The target was a P27 family phage terminase small subunit, from a bacterial source, and the sequence used may cover just one domain. The modelled site lay across several of its helices and the loop running to its C-terminus.

Target sequence: MKNSEKTPKPPQNLSLSARKAWKTLILEYQIEDAAGLRLLGEFCHALDRAEEARAKIRDEGTTFKDRFGQLRENPSVAVERGSVQTMLACLKSLNLDLEPLQPRPGRPPGK

Starting nanobody: QVQLVESGGGMVQPGGSLRLSCAASGFRFSFYLMAWVRRAPGKGPEWVSTISGLVGTTYYADSVKGRFTISRDNAKNTLYLQMNSLKPEDTALYYCARGRFLGLFVSLSDVVYWGQGTQVTVSS

Modelled complex:
Amino acid sequence: MKNSEKTPKPPQNLSLSARKAWKTLILEYQIEDAAGLRLLGEFCHALDRAEEARAKIRDEGTTFKDRFGQLRENPSVAVERGSVQTMLACLKSLNLDLEPLQPRPGRPPGK
Amino acid sequence: QVQLVESGGGMVQPGGSLRLSCAASGFRFSFYLMAWVRRAPGKGPEWVSTISGLVGTTYYADSVKGRFTISRDNAKNTLYLQMNSLKPEDTALYYCARGRFLGLFVSLSDVVYWGQGTQVTVSS
């Protein structure tokens, strides 16, 4: 095993934030096989699209008025939804979508 | 089992600073939107700030923008809140809260997991 391959290289066209996610997930879950690395690459590209869409939704809102004054869904909402679905599919194929323990409800605020 | 343990609260003078920490365990921290929620005496819960999981995109309530900074260290499973320029109205019990898996925003109704809270008191 070479030192330069201790963390496999991410795809070339990821944002800096997605490259951080790549390294974090490889180190945390020890993803080393070619199929797993391809799935992680797809996950990271979808993460970039989702974060870009989320930024547009925050800036523009989830709806806008068209030139006739009618409320329309911001197209970035569909992009965000599709990107999150891709991320979930990749995580399922990597077996990372499962919780390690059963959830237990905590105390709600205000009580 | 999900655990969230807050620390770093205390008593400070107006204009002072505090840094809150939240140690998380029992779940895949990197995948969850995390939030700070506070409850002032005699008031209901108020959302303070959120940070997304893998990318770390941050959001703030208007009342704290420019004074508070949320951050996370996914390698240490730890959430932080740096609070600067503290005011008496910031006095509250501060809770670390886990949002939704790959979530965009926190809704108080979506929050199932909380810590016990850490008290912040800002008084002259």

All structures and binding effects here were computed rather than measured, so they may not hold in an experiment.

The first design put T57R in the nanobody's CDR2, and its predicted effect relative to the start was negative. A small hydroxyl side chain became long and positively charged, but neither version docked convincingly, so no contact could account for the result.

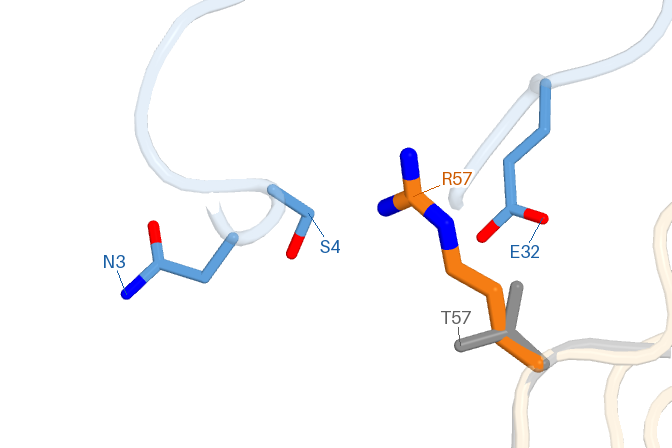
T57R near target N3, S4 and E32, with the old binder laid onto the new pose, the old side chain gray, the new one orange and target residues blue. Throughout, dashed lines are the polar contacts of just the one model drawn; a bond that most other predictions lack is treated as absent in the text.

F101W, in CDR3 of the starting nanobody, was also predicted to destabilize the complex. Tryptophan kept the aromatic character and added bulk, though without a reliable pose there was no telling whether size was the problem.

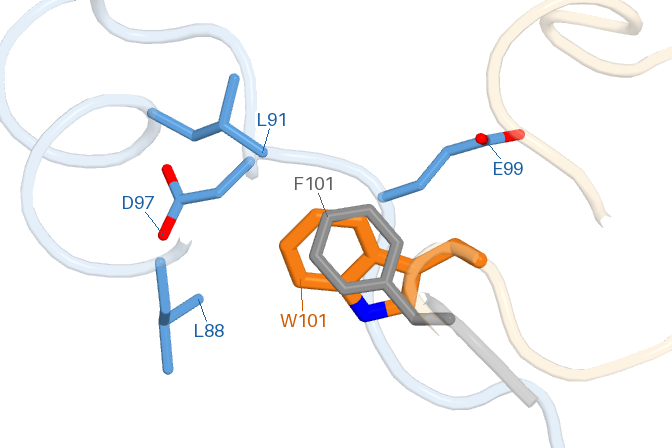
F101W beside target L88, L91, D97 and E99.

For S30K, in CDR1, the predicted effect was negative. Serine gave way to a flexible, positively charged lysine, and the binder's placement remained too uncertain to suggest a reason.

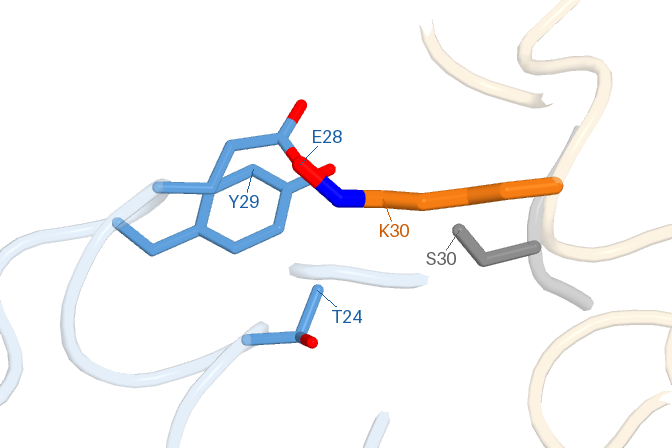
S30K with target T24, E28 and Y29.

T57E left the predicted stability about where it had started. This CDR2 position tolerated an acid better than arginine, but the docking was still unresolved, and the starting nanobody remained the current lead.

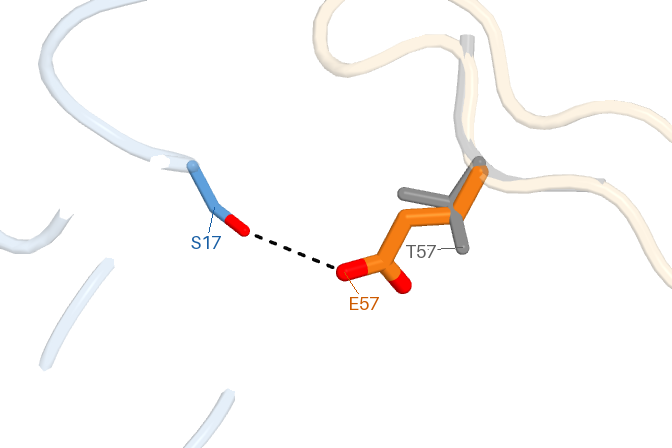
T57E near target S17, with the old binder overlaid on the new pose.

V106L, in CDR3, was predicted to stabilize the complex greatly. Where the valine version had no dependable pose, this one settled into place, with L106 lying against target R58. Arginine offers a nonpolar stalk beneath its charged tip, and leucine, reaching one carbon farther than valine, probably made better use of it. This design became the current lead.

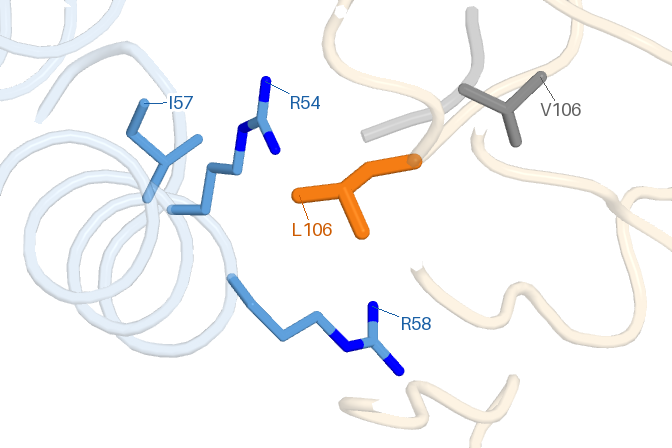
V106L with target R54, I57 and R58, the old binder superimposed on the new pose.

On that background, the CDR3 swap L102I had a strongly negative predicted effect. L102 had nestled among target F43, M87, L88 and L91 while its backbone hydrogen-bonded to target R54. With isoleucine, the binder could no longer be placed reliably. The two residues are equal in size, so moving the branch next to the backbone presumably spoiled the fit to this hydrophobic patch.

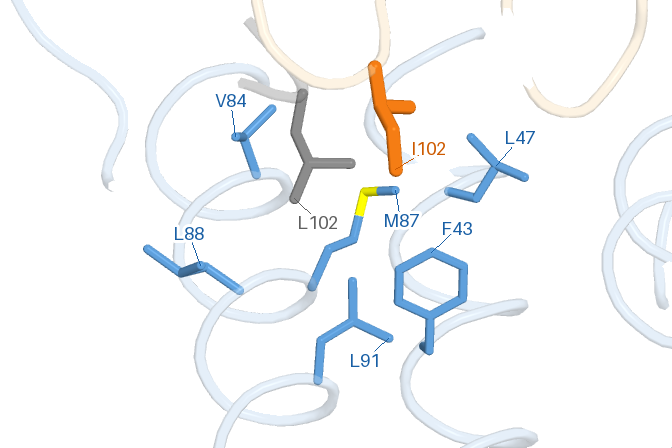
L102I among target F43, L47, V84, M87, L88 and L91.

F31I, in CDR1, was predicted to destabilize the complex severely. The phenylalanine ring had rested against target L25, Y29 and L91, and the isoleucine design lacked a well-defined pose. A shorter, branched side chain probably could not cover the same surface.

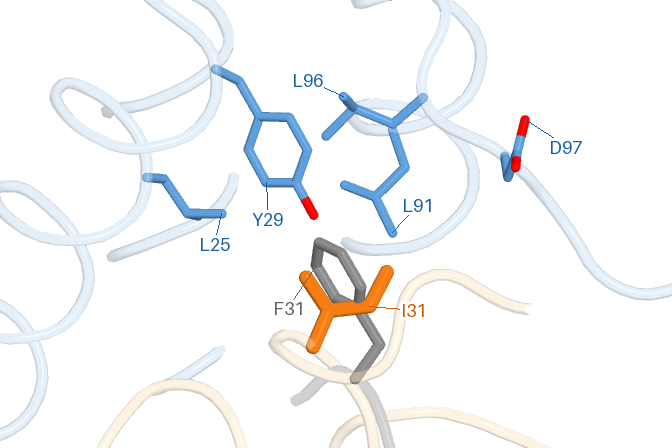
F31I with target L25, Y29, L91, L96 and D97.

With F31L, the predicted effect was again strongly negative. The ring's packing against target L25, Y29 and L91 once more gave way to uncertain docking. Since both aliphatic replacements fared badly, the position seemed to need the size or flat face of an aromatic ring, and F31 stayed.

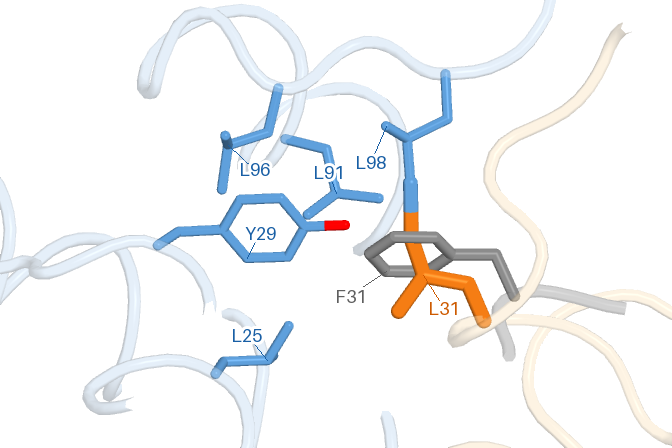
F31L with target L25, Y29, L91, L96 and L98.

V112E, late in CDR3, was predicted to destabilize the complex substantially. Valine had only grazed target R104 and P105, and glutamate found no lasting partner, even with that arginine nearby. The pose shifted, however: binder R28 lost its packing against target E99, while binder W47 and Y60 lost their packing and backbone hydrogen bond, respectively, to target R58. Those wider losses may have carried the cost.

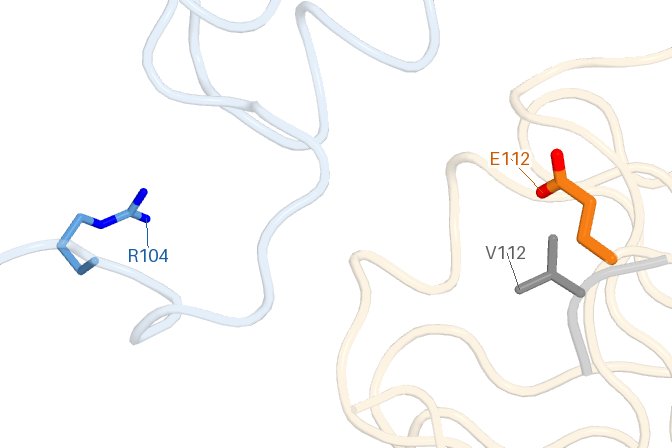
V112E near target R104.

The predicted effect of S30R, in CDR1, was positive. Serine had scarcely reached target E28, whereas arginine formed a salt bridge with it. Hydrogen bonds also appeared from binder Y32 to target E99 and from binder S52 to target E51. Charge alone may not explain this, given the earlier result with lysine. Arginine's longer reach and forked tip might suit the carboxylate better, but lysine was tried before V106L, in a binder with no settled pose. S30R joined V106L in the current lead.

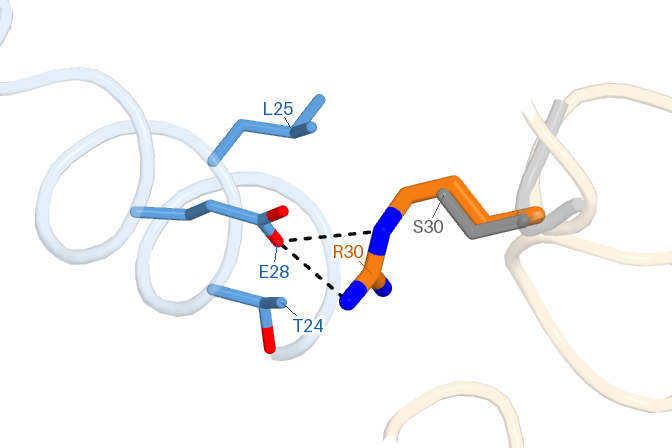
S30R beside target T24, L25 and E28.

L33P, also in CDR1, was predicted to stabilize the complex further. Leucine had leaned on target R54, while proline made no persistent contact, and binder F31 lost touch with target L91. In exchange, binder R30 packed against target T24, and binder Y59 packed against target A55 and hydrogen-bonded to its backbone. The benefit was probably indirect, with proline's constrained ring helping to seat neighbouring residues. The current lead now carried V106L+S30R+L33P.

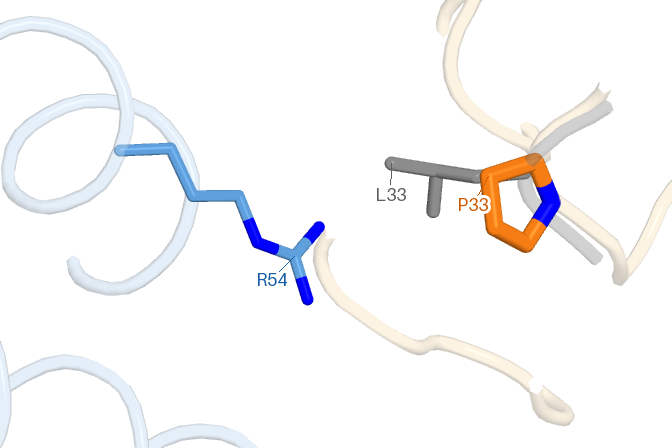
L33P next to target R54.

In CDR3, F101P had an essentially neutral predicted effect. Phenylalanine had contacted target L88 and L91, and proline touched L88 and L98. Binder F31 picked up target L91 and L98, and binder R98 formed a salt bridge with target E99. Meanwhile, binder R28 lost its hydrogen bonds to target L96 and E99 and its packing on the latter. The gains and losses apparently cancelled, and the swap was not kept.

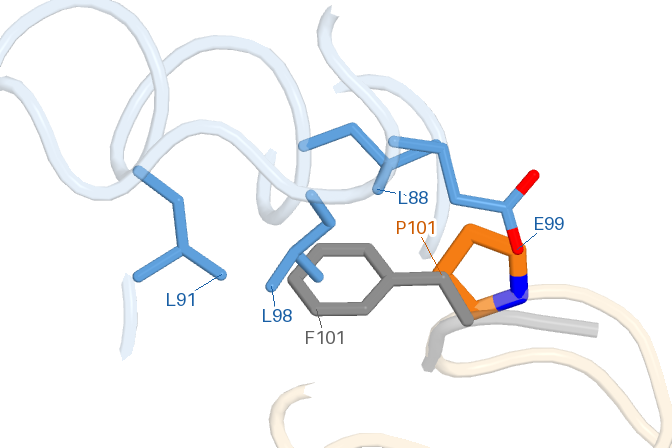
F101P with target L88, L91, L98 and E99.

Predicted stability hardly moved with L108V, another CDR3 swap. Neither side chain engaged the target consistently, which probably explained the tolerance. Elsewhere, binder R28 gained packing against target Y29 but lost its backbone hydrogen bond to E99, and binder R39 let go of target P109 and G110. The current lead retained L108.

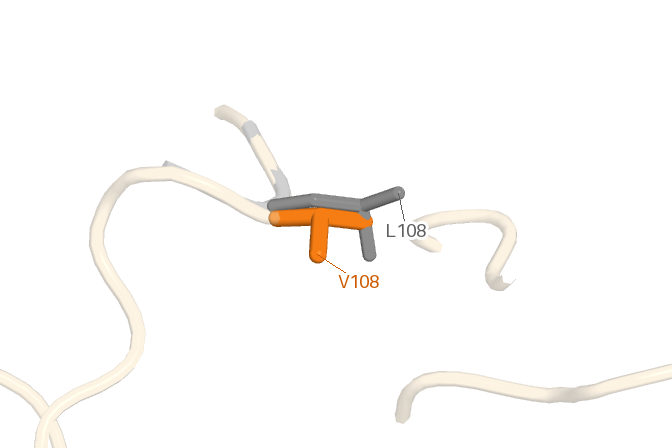
L108V, with no target residue near enough to be drawn.

V112D made no appreciable difference to predicted stability either, and was left behind. Aspartate gave up valine's glancing contact with target R104 and P105, and binder Y113 came away from target P103. This was far milder than glutamate had been, so negative charge alone was unlikely to be the trouble here. Side-chain length, or the S30R+L33P swaps added since, could have accounted for the contrast.

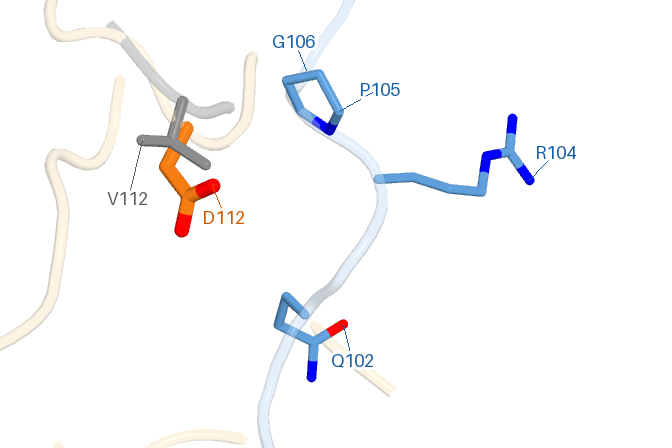
V112D near target Q102, R104, P105 and G106.

A large negative effect was predicted for L106Y. Leucine in the current lead had fitted against target I57 and R58, but tyrosine merely brushed those residues and R54. Packing was also lost between binder W47 and target R58, binder R28 and target E99, and binder R30 and target T24. Taken with the valine result, this suggested a narrow size preference, with valine too short and tyrosine too bulky or rigid.

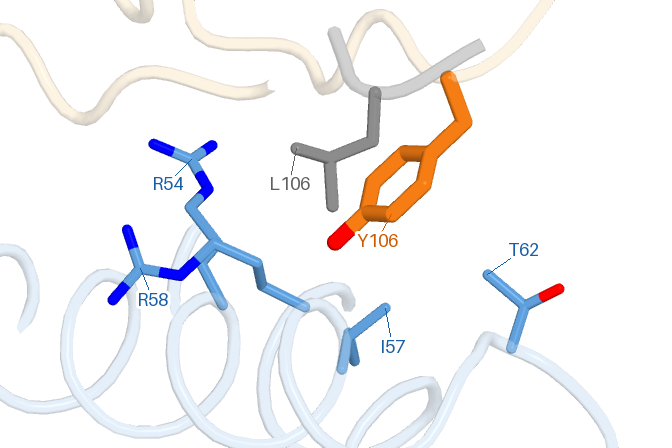
L106Y with target R54, I57, R58 and T62.

L104R, in CDR3, was predicted to destabilize the complex sharply. Arginine preserved leucine's packing against target R54 and even added a salt bridge to target E80. Over in CDR1, though, binder R28 lost its hydrogen bond to the target L96 backbone, along with its backbone hydrogen bond and salt bridge to target E99. Fitting a long cation beside R54 may have unsettled the binder more than the new ion pair could repay.

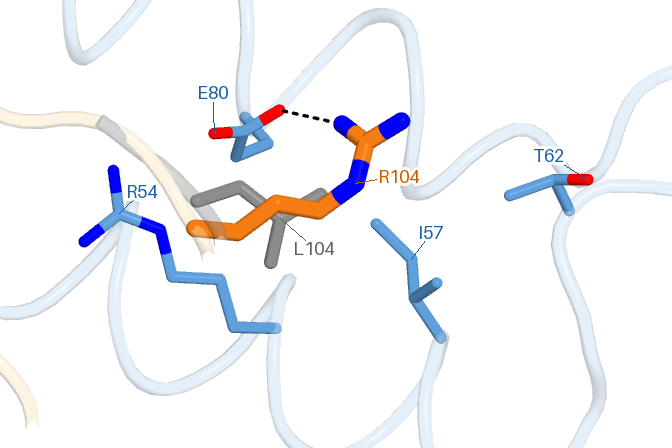
L104R with target R54, I57, T62 and E80.

The best design overall was V106L+S30R+L33P, which had a confidently modelled interface and was predicted to form a far more stable complex than the start.

Final sequence: QVQLVESGGGMVQPGGSLRLSCAASGFRFRFYPMAWVRRAPGKGPEWVSTISGLVGTTYYADSVKGRFTISRDNAKNTLYLQMNSLKPEDTALYYCARGRFLGLFLSLSDVVYWGQGTQVTVSS

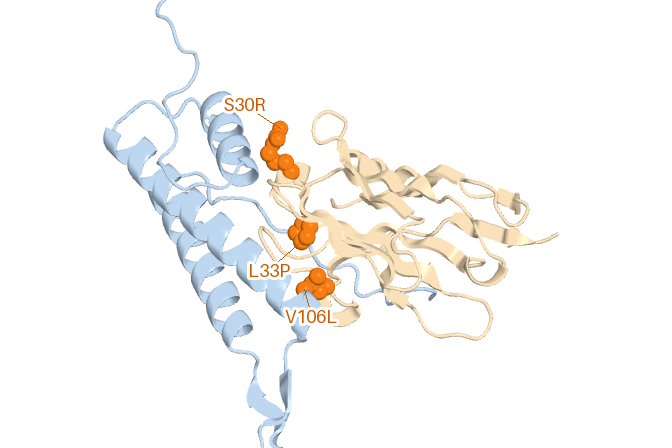
The whole final complex, with the target pale blue, the binder pale orange and the side chains from S30R, L33P and V106L as orange spheres.

Taken together, the predictions favored closely fitted nonpolar side chains against the target's helices. These were leucine at binder position 106 against target I57 and R58, leucine at 102 on target F43, M87 and L88, leucine at 104 on target R54, and phenylalanine at 31 against target L25 and Y29. Around that core, they favored arginine at binder position 30, paired with target E28, and proline at 33, probably for its effect on loop shape. The modelled interface also used binder R28 and Y32 against target E99, binder W47, Y60 and D62 around target R58, and binder W114 along the target's tail, although no swap tested those positions.

The binder had some latitude for proline at 101, valine at 108 and aspartate at 112, none of which brought a predicted gain. The changes to avoid, by these predictions, were altered branching at 102, an aliphatic replacement for the ring at 31, valine or tyrosine at 106, glutamate at 112, and arginine at 104, where a new salt bridge came at the expense of contacts elsewhere.